# Variants of a minibinder against an LprI domain protein

The target was the lysozyme inhibitor LprI N-terminal domain-containing protein from Rhodobacterales.

Target sequence: MGALFCVATGAYALPNTPSERLRAFADCAGRFSALEEHQRLFDGPLSAQTARQVQFLNDLIAAMLPDAQETGREVLSWRIDAKFAQAALLQQAVFGTDNRRANRAQVLATQYIQGCRSLLPGV

Starting binder sequence: DPSEEIREELQKFWAEFVEQVPELATLDDQMKLLQKVKPELLEYKKEIEDKGLDDASLTLVKFQIITVEDMYKEVKAEQ

All structures and outcomes here are computed predictions of the interface and its quality, untested by experiment.

## The contact face of the binder's third helix

The first substitution, M71->T in helix 3, improved the modelled interface. Methionine had rested against target I80, K83 and F84. Threonine kept both hydrophobic contacts and added a hydrogen bond to K83, the likely source of the gain. This variant became the template, the design on which further substitutions were made.

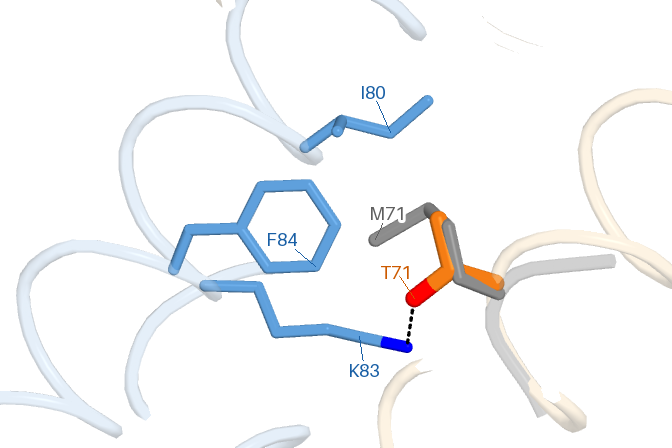
Binder M71->T beside target I80, K83 and F84, with the old side chain in gray, the new one in orange and target residues in blue. Throughout, dashed lines are the polar contacts of just the one model drawn; the discussion ignores those that don't recur across predictions.

A56->S, earlier in the same helix, made no appreciable difference to the prediction and was not kept. Alanine had leaned on target F95, whereas serine only grazed it, suggesting that this small contact contributed little.

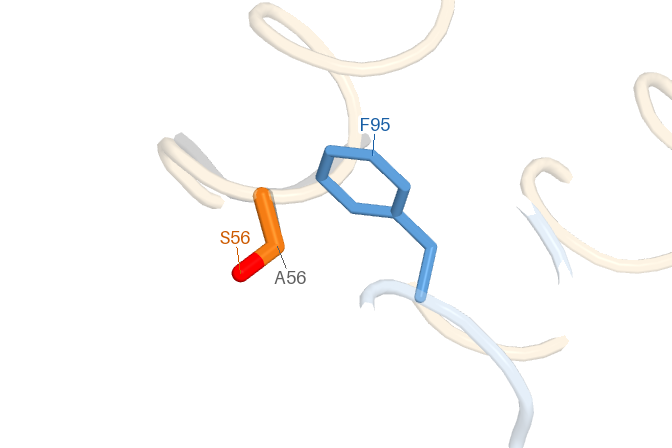
Binder A56->S next to target F95.

Combining D70->R in helix 3 with Q79->S at the C terminus was predicted to destabilize the complex. Aspartate had formed a salt bridge with target R40 while lying near the acidic E36 and E37. Arginine reversed that arrangement, pairing with both glutamates but bringing its positive charge close to R40. Binder position 79 meanwhile lost a faint contact with target R73. Repulsion from R40 may have outweighed the new salt bridges, though the two substitutions could not be separated.

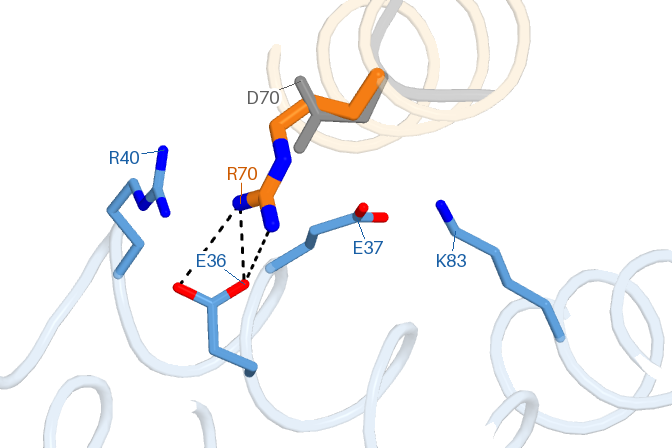
Binder D70->R among target E36, E37, R40 and K83.

With Q64->A, midway along helix 3, the modelled interface deteriorated sharply. Glutamine had both lain against target Q91 and hydrogen-bonded to it, while alanine scarcely reached it. A new contact between binder E78 and target G72 did not compensate. Since this was a lone substitution, the glutamine pairing appeared to be a major anchor.

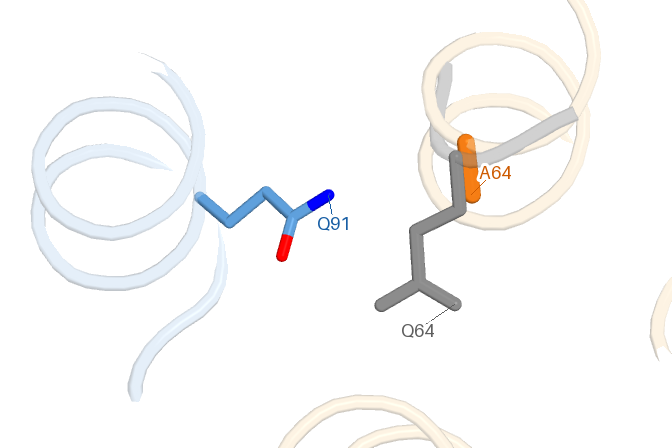
Binder Q64->A opposite target Q91.

A turn away, L60->F left predicted stability about the same. Phenylalanine covered target Q91 and F95, as leucine had. Nearby, binder Q11 moved its hydrogen bond from the target's Q91 backbone to Q92, and binder Q64 lost its packing against Q91 but kept the hydrogen bond. The site seemed to accept either hydrophobic side chain, and the template retained leucine.

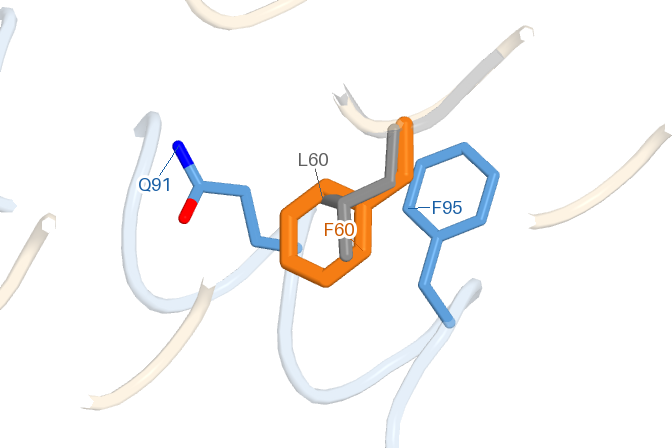
Binder L60->F with target Q91 and F95.

The single substitution D70->Q was also neutral in the model and was not adopted. Glutamine still lay against target E37 and replaced the salt bridge to target R40 with a hydrogen bond. Removing the charge also removed the repulsion from the target's E36 and E37, so the loss and the relief may have cancelled.

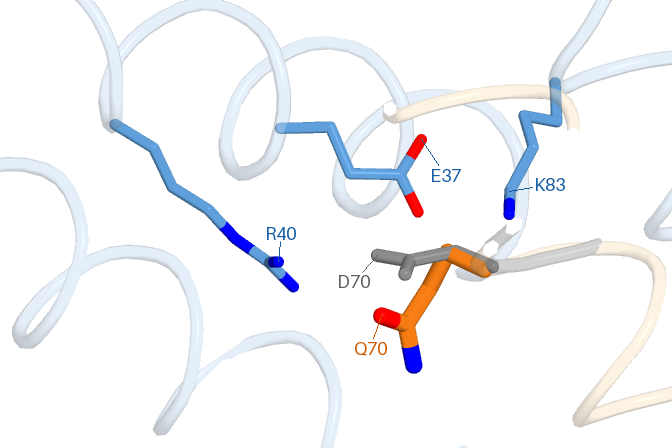
Binder D70->Q near target E37, R40 and K83.

Pairing T59->W with F63->L, both in helix 3, neither improved nor weakened the modelled interface. Tryptophan kept threonine's contacts with target F42 and F95 but not L41. Binder F63 had spanned target E37, H38, L41, A87, L90 and Q91, of which leucine reached only H38 and L41. The larger ring at 59 might have offset that loss, but the contacts did not really explain the tie. Neither substitution was carried forward.

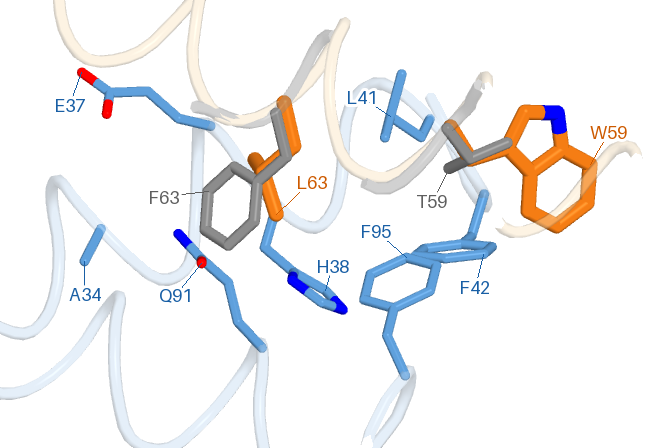
Binder F63->L and T59->W against target A34, E37, H38, L41, F42, Q91 and F95.

## Around target L41 and F84, and the binder's C-terminal end

The modelled interface deteriorated when I66->Y and E78->W were made together in helix 3. Isoleucine had fitted against target E37 and L41, and tyrosine held only L41. Near the helix end, tryptophan kept glutamate's contact with target L76 and exchanged R73 for L65 and G72. Either ring could have been responsible, and the added bulk brought no net benefit.

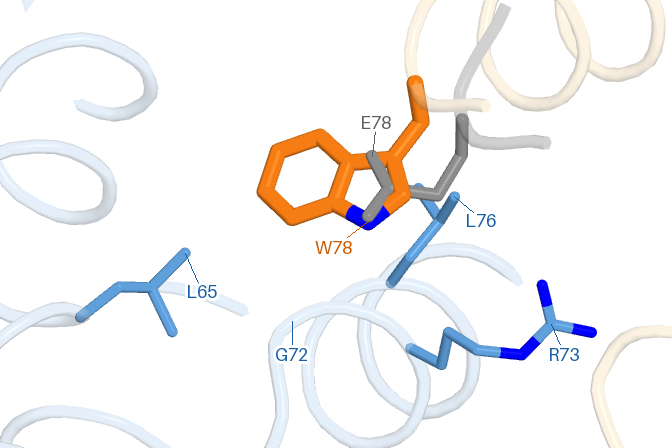
Binder E78->W with target L65, G72, R73 and L76.

A variant carrying W14->L in helix 1 and T71->Y in helix 3 was predicted to destabilize the complex severely. Tryptophan had stretched across target F84, A87, A88 and Q91 and donated a hydrogen bond to the F84 backbone. Leucine, smaller and without a side-chain donor, touched only F84. Tyrosine at 71 stayed against target I80 and F84 but lost the bond to K83, and binder V21, F63 and Q64 each shed some packing. The damage probably reflected losses on both helices.

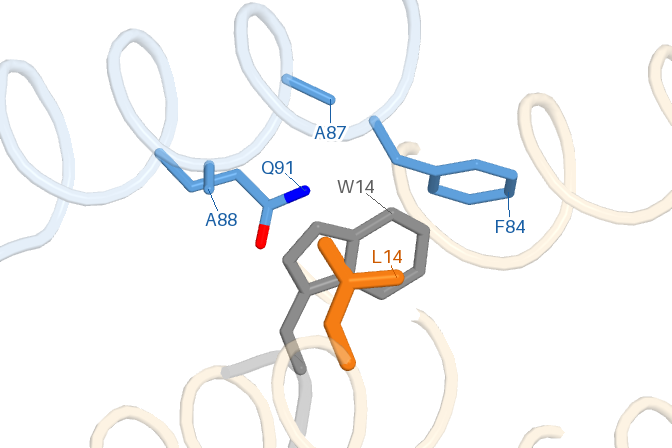
Binder W14->L over target F84, A87, A88 and Q91.

I66->F together with T71->W also caused a large deterioration of the modelled interface. Phenylalanine, like tyrosine at 66, kept target L41 and let go of E37. Tryptophan retained target I80 and F84 without bonding to K83. Both variants with an aromatic residue at 71 had thus fared very badly, suggesting a site suited to something small, although each included a second substitution.

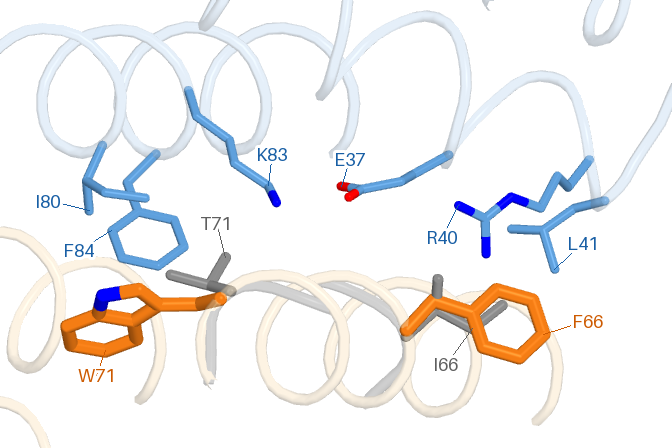
Binder T71->W and I66->F with target E37, R40, L41, I80, K83 and F84.

At the binder's last residue, Q79->N had essentially no predicted effect, and the template stayed as it was. Both amides merely brushed target R73, as might be expected at the fringe of the site.

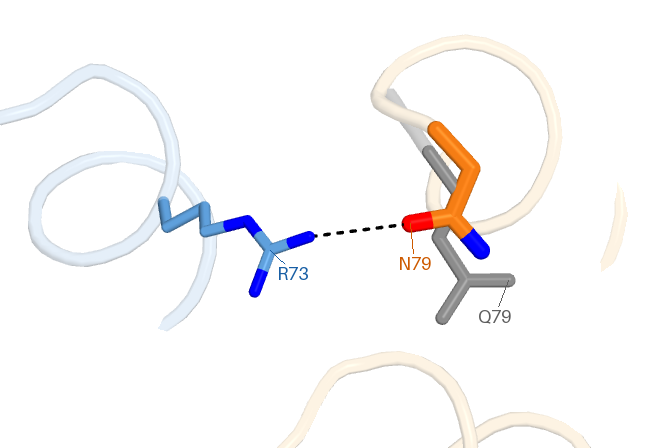
Binder Q79->N near target R73.

Making V18->N in helix 1 alongside I66->A in helix 3 was predicted to be destabilizing. Asparagine preserved valine's contact with target F84 and added a hydrogen bond to its backbone. Alanine, however, gave up isoleucine's packing on target E37 and L41, and only skimmed E37 and R40. That loss was a plausible cause, though placing a polar amide against a hydrophobic ring could also have carried a cost.

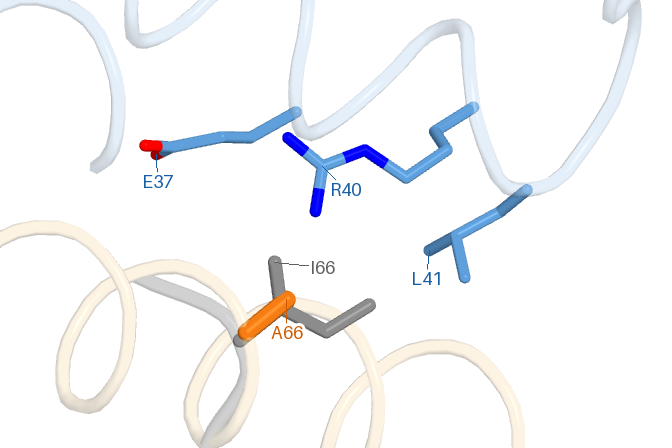
Binder I66->A facing target E37, R40 and L41.

Late in helix 3, V75->I left the modelled interface on a par with the template and was set aside. Valine had been only just within reach of target L76 and I80. Isoleucine, one carbon larger, settled against I80, but this peripheral contact apparently counted for little.

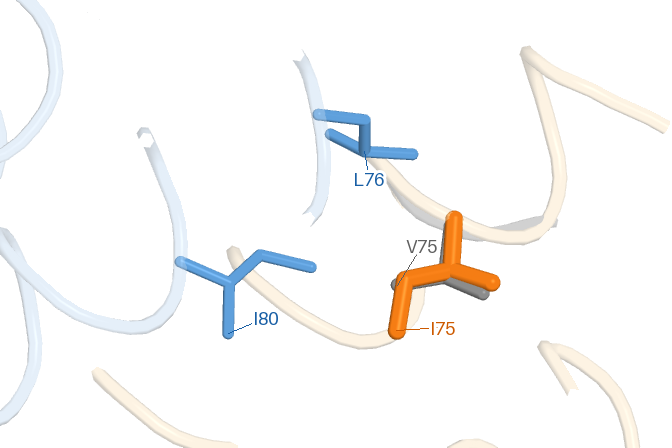
Binder V75->I beside target L76 and I80.

With the helix 3 pair K62->E and I66->S, the modelled interface deteriorated. Glutamate lost lysine's glancing contact with target L41. Serine abandoned the packing on target E37 and L41 for a slight touch on R40, and binder T59 also came away from L41. Gains elsewhere, a salt bridge from binder D28 to target R73 and packing of binder V75 on target L76 and I80, did not make up the difference. All four replacements of binder I66 had lost the packing on target E37 and fared poorly, which implicated this position even though none was made alone.

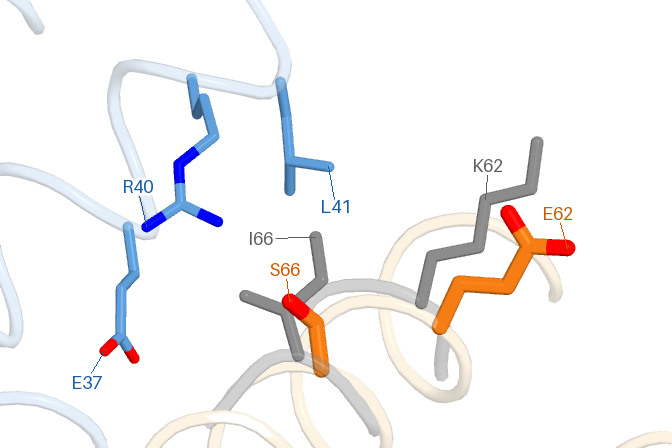
Binder I66->S and K62->E with target E37, R40 and L41.

## The first helix, its adjoining loop and neighbouring helix 3 positions

W14->Y in helix 1, combined with T59->N in helix 3, was predicted to stabilize the complex. Tyrosine lost target A87 but preserved the packing on F84, A88 and Q91 and, unlike leucine, the hydrogen bond to the F84 backbone. Asparagine kept target F42 and F95 while releasing L41. Along helix 1, binder P22 gained contacts with target I80 and F84, binder F17 left F84, and binder Q11 switched its hydrogen bond to target Q92. A slightly different seating of this helix may have helped, but neither substitution could be credited alone. Both entered the template.

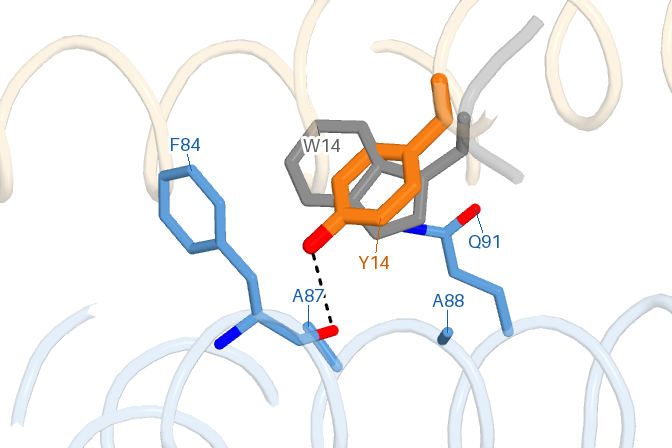
Binder W14->Y against target F84, A87, A88 and Q91.

On this new template, A25->D in the loop after helix 1 made no real predicted difference and was not retained. Both residues hydrogen-bonded to target R73 through the binder's backbone, which presumably made the side chain unimportant. The added carboxylate formed no salt bridge.

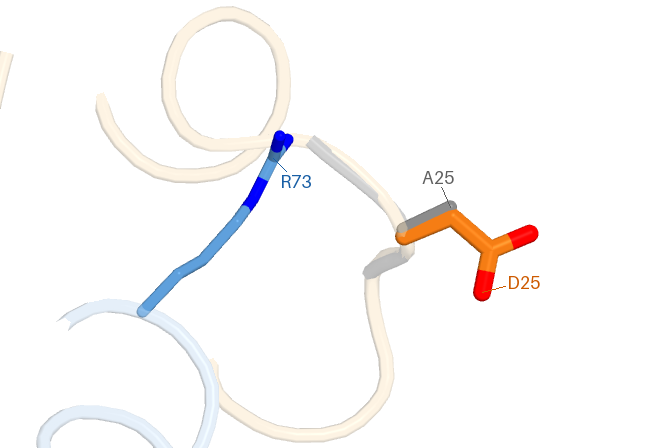
Binder A25->D next to target R73.

Back in helix 3, T71->N made the modelled interface deteriorate. Asparagine still met target I80 and F84 but, although polar, did not reproduce the hydrogen bond to K83. Binder Y14 also lost its packing on target F84 as binder F17 regained it, and binder P22 withdrew from target I80 and D81. Threonine's advantage therefore seemed to lie in its compact shape and the placement of its hydroxyl, beyond polarity alone.

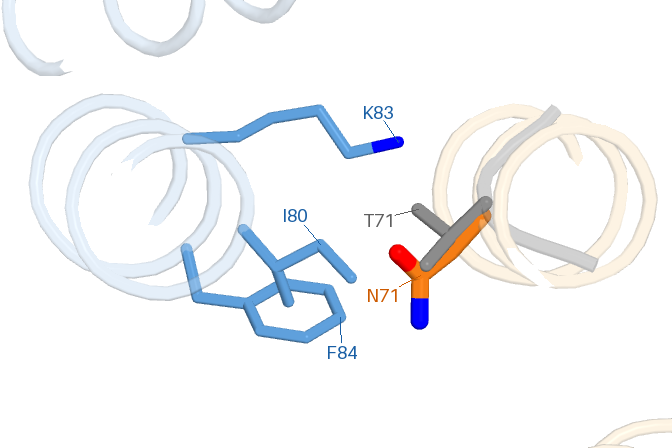
Binder T71->N beside target I80, K83 and F84.

Y14->F in helix 1 with D70->E in helix 3 left predicted stability roughly unchanged, and neither was adopted. Phenylalanine lay on target A87, A88 and Q91, without tyrosine's packing or backbone bond at F84. Glutamate maintained the salt bridge to target R40, also packed against it, and no longer sat close to E36. Binder F17 replaced P22 on target F84, and binder T67 lost its hydrogen bond to target E37. The bond from binder position 14 was thus either dispensable or offset by the other changes.

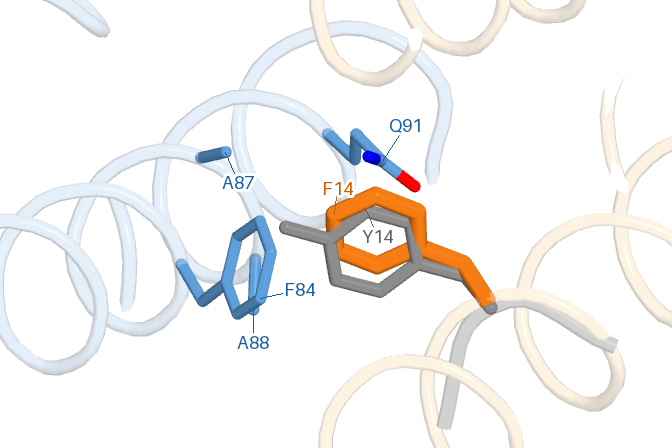
Binder Y14->F with target F84, A87, A88 and Q91.

## The interface as a whole

The best design carried W14->Y, T59->N and M71->T, and its modelled interface was confidently predicted and greatly improved over the start.

Final binder sequence: DPSEEIREELQKFYAEFVEQVPELATLDDQMKLLQKVKPELLEYKKEIEDKGLDDASLNLVKFQIITVEDTYKEVKAEQ

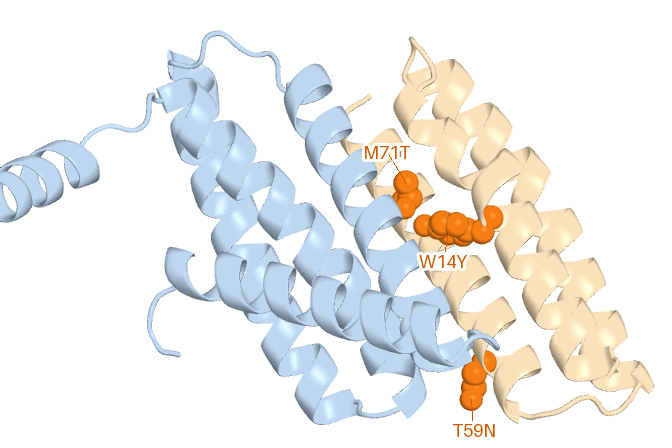
The final complex, with the target in pale blue, the binder in pale orange and side chains that differ from the start as orange spheres.

The predictions favored a binder that covered the target's F84, Q91 and F95 with helices 1 and 3 while reaching across to its E37 and L41. The clearest preferences were for glutamine at binder position 64, bonded to target Q91, and threonine at 71, bonded to target K83 while resting on I80 and F84. Paired substitutions pointed, less directly, to isoleucine at binder position 66 and an aromatic ring at 14, with the best result from Y14 accompanied by N59.

Binder position 60 accepted leucine or phenylalanine, and position 70 accepted an acid or an amide able to engage target R40. Binder F63 made broad contacts, yet leucine was tolerated there alongside W59. The substitutions tried at binder positions 25, 56 and 75, and asparagine at 79, mattered little. The predictions argued against cutting binder Q64 back to alanine or replacing T71 and, with less certainty, against leucine at 14, arginine at 70, and either tiny or aromatic side chains at 66.